# Mutating an antibody Fv against a Rhizobium DUF892 family protein

The target, a DUF892 family protein from Rhizobium, possibly one domain of it: MRASEIELQMVMRHVRDGAAILARQTALITRLAALRLPTKDAEDLLVLLERAQAEHVSHLQRLVAR

The starting antibody Fv: VH: QVQLVQSGAEVKKPGSSVKVSCKASGGTIRDFAISWVRQAPGQGLEWMGWILAKYALTNYAQKFQGRVIITADESSNTAYMELNSLKSEDTAVYYCAKGGGRELGGLIIFSFGNLDIWGQGTMVTVSS VL: DIVLTQTPLSLPVSLGDQASISCRSSQSLVDSDRTTYLHWYLQKPGQSPKLLIYKVSNRASGVPDRFSGSGSGTDFTLKISRVEAEDLGVYFCSQSVNVTQFTFGAGTKLELK

Numbering is sequential along each chain. Antibody residues are marked heavy or light, and unmarked residues are the target's. All structures and effects on binding here are computed, with outcomes judged by an interface score rather than an experiment.

The site spans two helical stretches and the loop between them. Heavy W50, L52 and Y55 in CDR-H2 cover hydrophobic I21, L45, L48 and L49, while CDR-H3 reaches L28, R31, L32, L35, D41 and L45. The light chain gathers around K40 and also meets T39 and D44.

Each mutant is compared with the template, the best design so far, which is initially the starting Fv.

## Heavy L57W and light V97Q

Combining heavy L57W with light V97Q gives a mutant that is inferior by the score. In the template, heavy L57 grazes L45, L48 and L49, and light V97 in CDR-L3 rests against K40, hydrogen-bonding to it through the backbone. Tryptophan adds bulk and glutamine adds polarity, but without a reliable pose, neither can be blamed.

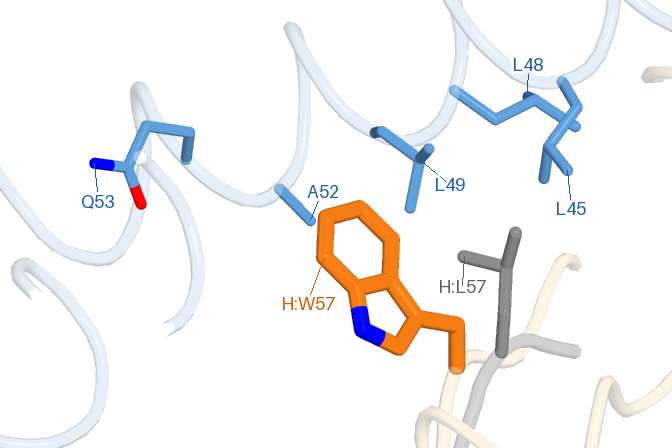
Heavy L57W near target L45, L48 and L49, with the old side chain gray, the new one orange and target residues blue. These views use one predicted model apiece and draw its polar contacts as dashes; only those that persist from model to model count as bonds in the text.

## Heavy L52M and light D33S

With heavy L52M and light D33S, the design is inferior by the score. Heavy L52 lies against L45, and light D33 in CDR-L1 hydrogen-bonds to the backbone of T39 and K40. The mutant's placement is uncertain, though the shorter serine may fail to reach that backbone.

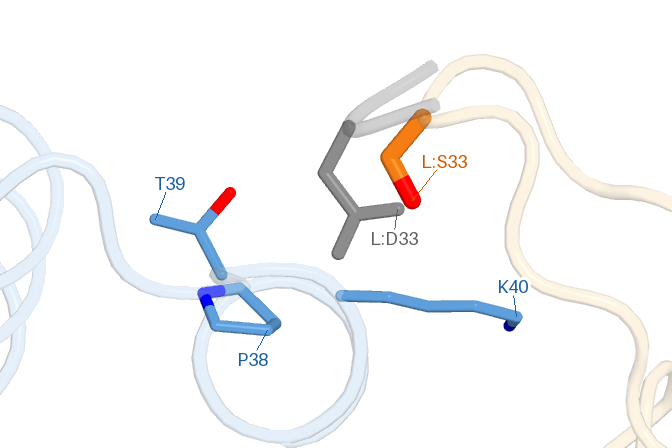
Light D33S beside target P38, T39 and K40.

## Heavy Y55R and light Y37F

Heavy Y55R with light Y37F is far inferior by the score. Heavy Y55 covers I21 and L49, while light Y37 leans on K40. No dependable pose emerges, but putting a charge on a hydrophobic patch is a plausible cost, as is losing the light-chain hydroxyl.

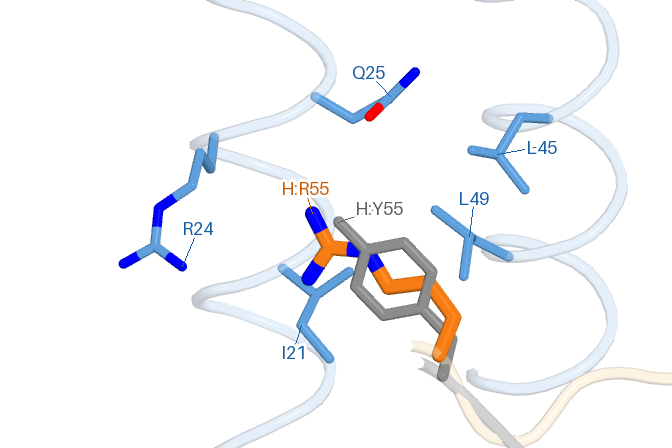
Heavy Y55R, laid onto the template's pose, near target I21, R24 and L49.

## Heavy Y55M and heavy L57M

The double methionine mutant, heavy Y55M and L57M, is inferior by the score. Both positions face the patch around L49. Methionine keeps them nonpolar but may cover I21 and L49 less well than a flat ring, an inference with no trustworthy pose to check it.

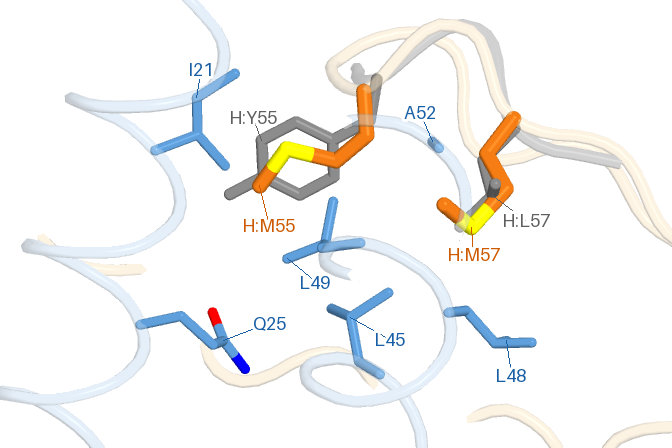
Heavy Y55M and L57M near target I21, L45, L48 and L49.

## Heavy S111G and heavy F112Y

Changing CDR-H3 by heavy S111G and F112Y leaves the design far inferior by the score. Heavy S111 hydrogen-bonds to D41, and heavy F112 sits against L45. Glycine removes the bonding hydroxyl, while tyrosine brings one to a hydrophobic contact. Either could matter, and the new contacts are unresolved.

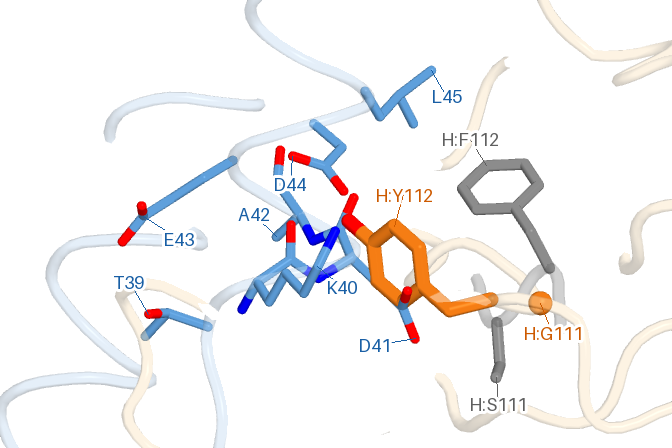
Heavy F112Y and S111G, laid onto the template's pose, near target D41 and L45.

## Heavy S111A and heavy F112V

Heavy S111A plus heavy F112V is also far inferior by the score. Alanine cannot replace serine's hydrogen bond to D41, and valine may be too short to reach L45. The complex is too uncertain to confirm either loss.

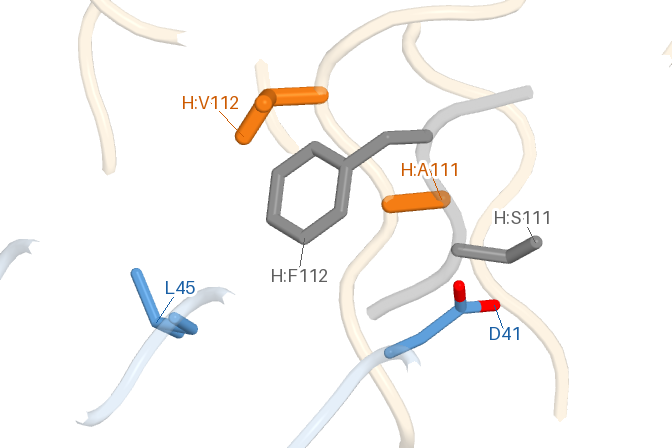
Heavy F112V and S111A beside target D41 and L45.

## Heavy S111A and light S32I

Pairing heavy S111A with light S32I proves far inferior by the score. Heavy F112 is intact this time, and light S32 only brushes E43 in the template. Suspicion falls on the missing hydroxyl at heavy 111, but there is no firm pose, and isoleucine beside an acid could also be costly.

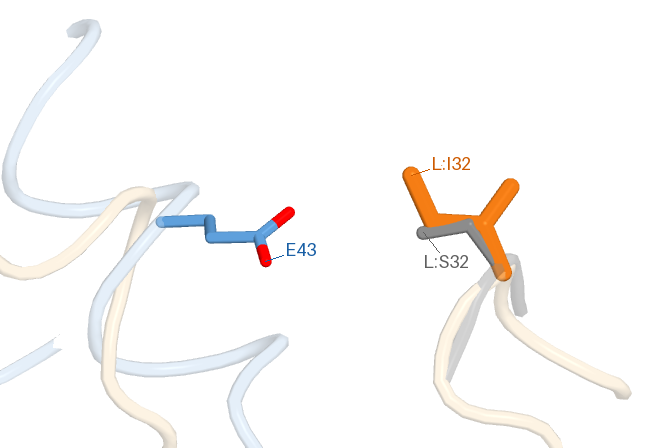
Light S32I, laid onto the template's pose, near target E43.

## Heavy G105A and light Y37W

The mutant carrying heavy G105A and light Y37W is far inferior by the score. Heavy G105 hardly meets R31, but glycine permits loop shapes that alanine resists. Tryptophan might crowd K40 where light Y37 fits. Both ideas remain conjecture, since the mutant is not placed with confidence.

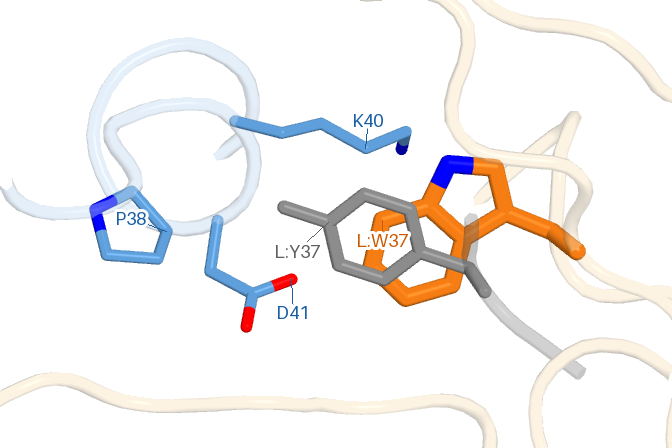
Light Y37W beside target P38, K40 and D41.

## Heavy Y55E and light V99Y

Introducing heavy Y55E and light V99Y makes the design far inferior by the score. Glutamate offers a charge to nonpolar I21 and L49, and tyrosine needs more room than light V99 occupies against D44. No reliable pose shows which matters more.

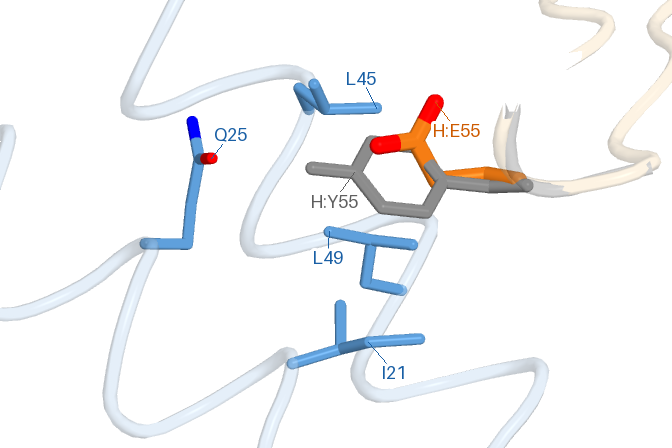
Heavy Y55E, laid onto the template's pose, near target I21 and L49.

## Heavy I109L and light S96D

Together, heavy I109L and light S96D are far inferior by the score. Heavy I109 nestles against L28 and L32, and light S96 is at the fringe of K40. A similar hydrophobe and an acid near a lysine both look reasonable, so the old contacts do not explain the drop, and the new ones are uncertain.

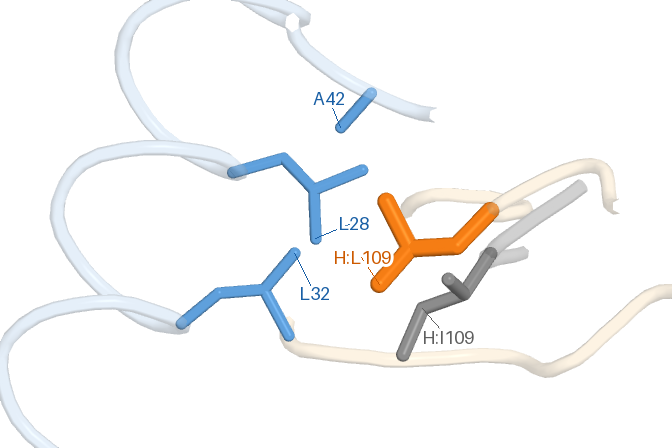
Heavy I109L, laid onto the template's pose, near target L28 and L32.

## Heavy F112H and light D31Y

Heavy F112H alongside light D31Y comes out far inferior by the score. Histidine is a more polar partner for L45 than phenylalanine, and tyrosine cannot form the salt bridge that light D31 makes with K40. The mutant has no convincing pose, and either change could contribute.

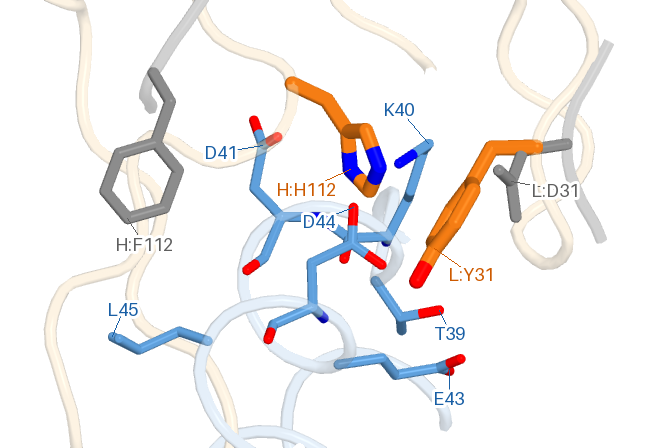
Light D31Y and heavy F112H, laid onto the template's pose, near target K40, D41 and L45.

## Heavy Y55D and light S32Y

With heavy Y55D and light S32Y, the result is far inferior by the score. The ring covering I21 and L49 becomes a short acid, and the small residue near E43 becomes bulky. The pose is unsettled, but arginine, glutamate and aspartate at heavy 55 all accompany large drops, suggesting that the patch disfavors either charge.

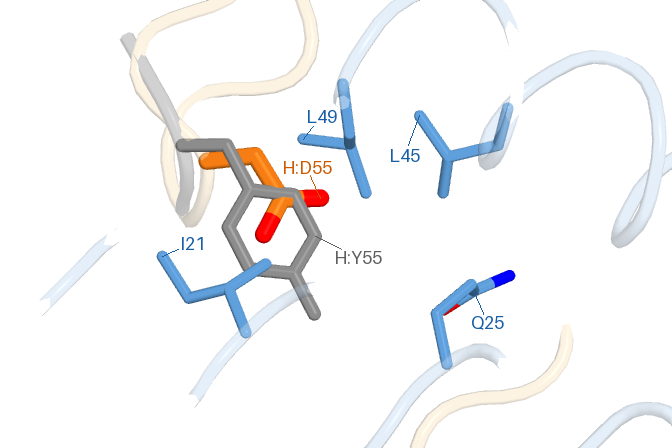
Heavy Y55D, laid onto the template's pose, near target I21 and L49.

## Heavy Y55W and heavy F112W

The double tryptophan mutant, heavy Y55W and F112W, is inferior by the score. Both positions stay aromatic, which should suit I21, L49 and L45, yet no dependable pose results. At least one larger ring may fit poorly.

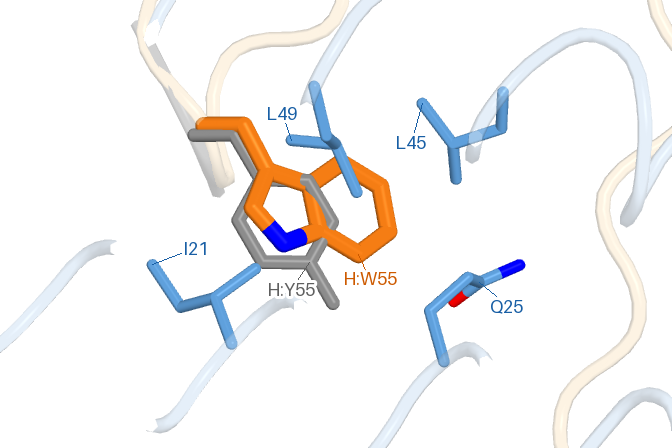
Heavy Y55W near target I21, L45 and L49.

## Light D33Q and light V97Y

Light D33Q with light V97Y is far superior by the score and becomes the template. Where light D33 bonds to the backbone of T39 and K40, light Q33 bonds to the backbone of L37 and T39, adds another hydrogen bond to T39 and lies against P38. Its longer amide, able to both donate and accept, seems well suited to this loop. Light Y97 keeps valine's backbone hydrogen bond and contact with K40, perhaps offering more surface to the lysine's hydrocarbon stem.

The two mutations share the credit. The gain comes despite losing the heavy S111 hydrogen bond to D41 and the light D31 salt bridge to K40, so neither appears indispensable.

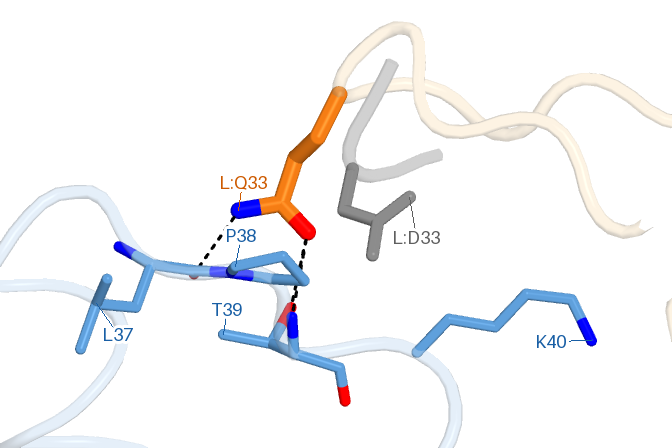
Light D33Q beside target L37, P38, T39 and K40.

## Heavy L104Q and heavy L107M

Heavy L104Q and L107M leave the design about level by the score, and the template stands. Heavy L104 contacts R31, L32 and L35, with a backbone hydrogen bond to R31; glutamine trades these for contact with L37. Heavy M107 rests on L28 as leucine does. This part of CDR-H3 seems tolerant, although opposing effects could cancel.

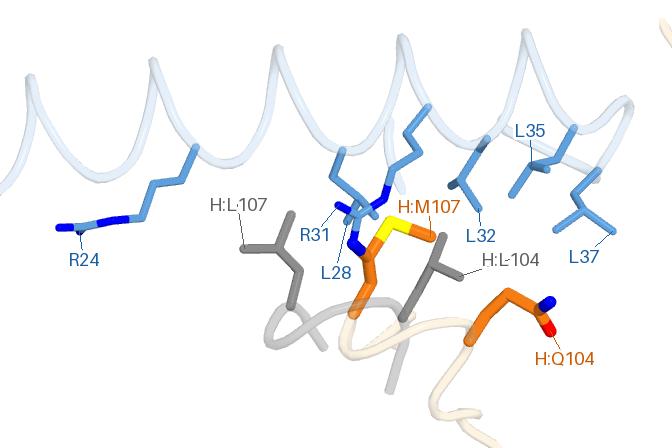
Heavy L104Q and L107M near target L28, R31, L35 and L37.

## Heavy L57V and heavy S111Y

The combination of heavy L57V and S111Y is inferior by the score. Heavy V57 settles against L48, which leucine only grazes, and heavy Y55 gains contact with L45. Heavy Y111, like the template's serine, scarcely reaches D41. These contacts do not account for the decline, and neither mutation is kept.

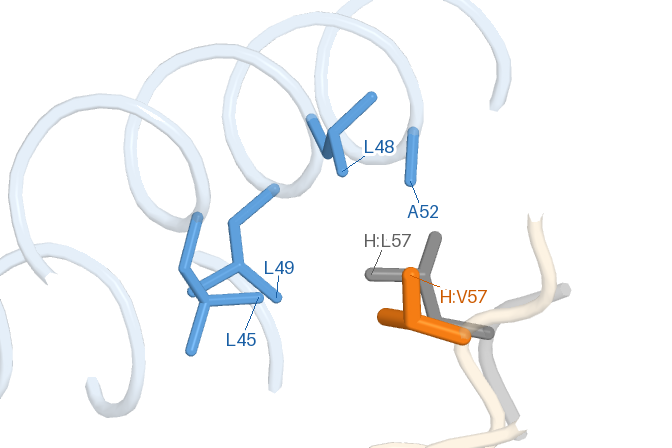
Heavy L57V near target L45, L48, L49 and A52.

## Heavy G106D and heavy L107Q

Adding heavy G106D and L107Q gives a mutant that is superior by the score, and both are carried forward. Heavy Q107 retains leucine's contact with L28 and adds a hydrogen bond to the backbone of R24. Heavy D106 just reaches R24, where glycine has no steady contact, so charge attraction may help. Elsewhere, heavy L57 closes onto L48 and heavy S111 regains its bond to D41. Neither mutation is tested alone.

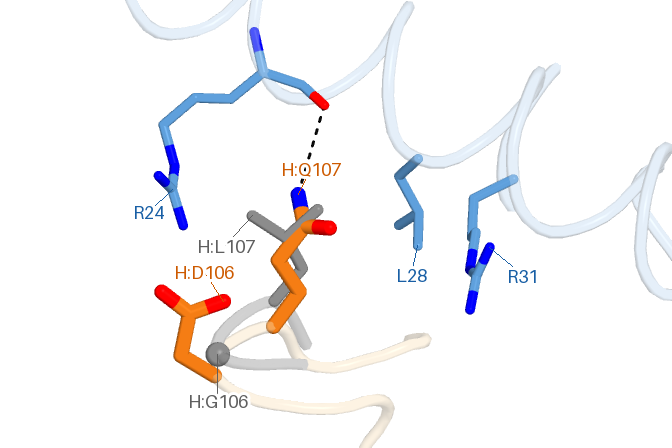
Heavy L107Q and G106D near target R24, L28 and R31.

## Heavy I34V and heavy G100A

With heavy I34V and G100A, the design is essentially unchanged by the score, so the template stays. Neither position, in CDR-H1 and CDR-H3 respectively, holds steady contact with the target before or after. That probably explains why these small changes matter little.

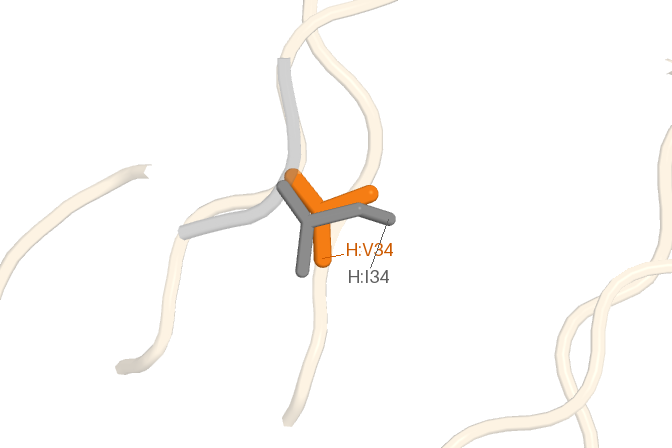
Heavy I34V, with no target residue close enough to be drawn.

## The resulting design

The best design carries light D33Q and V97Y with heavy G106D and L107Q. It is far superior to the start by the score, and its interface is predicted with moderate confidence.

Its sequence: VH: QVQLVQSGAEVKKPGSSVKVSCKASGGTIRDFAISWVRQAPGQGLEWMGWILAKYALTNYAQKFQGRVIITADESSNTAYMELNSLKSEDTAVYYCAKGGGRELGDQIIFSFGNLDIWGQGTMVTVSS VL: DIVLTQTPLSLPVSLGDQASISCRSSQSLVDSQRTTYLHWYLQKPGQSPKLLIYKVSNRASGVPDRFSGSGSGTDFTLKISRVEAEDLGVYFCSQSYNVTQFTFGAGTKLELK

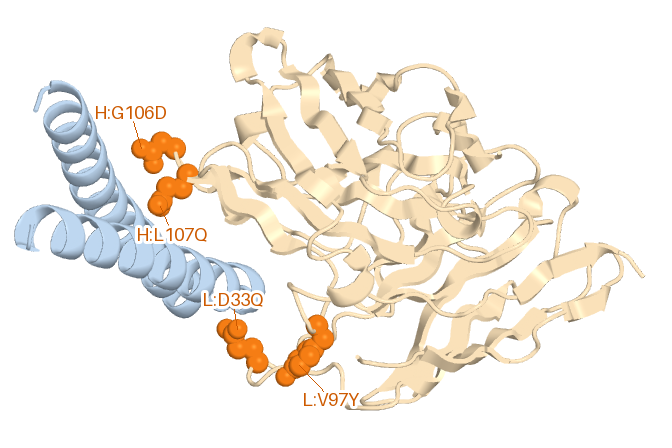
The whole final complex, with the target pale blue, the antibody pale orange and side chains that differ from the start as orange spheres.

## What this target wants from a binder

Over the helices, the predictions favor nonpolar cover: heavy W50 and L57 on L48, heavy L52 and F112 on L45, heavy Y55 on I21 and L49, heavy I109 on L32, and heavy L104 on R31 and L35, though this last position seems flexible in its needs.

They also favor side chains that combine packing with hydrogen bonds to the target's backbone: glutamine at light 33 for the L37–T39 loop, and at heavy 107 for R24 and L28. These succeed alongside tyrosine at light 97 and aspartate at heavy 106, respectively. Light D31, Y37 and Y97 surround K40, light V99 meets D44, and heavy S111 supplies a small hydrogen-bond donor to D41.

The predictions argue against charge at heavy 55 and against replacing heavy S111 or F112. Mutants with tryptophan at heavy 57 or light 37, or tyrosine at light 31 or 99, also fare poorly. Because every mutation comes paired with another, these are cautions rather than rules for single positions.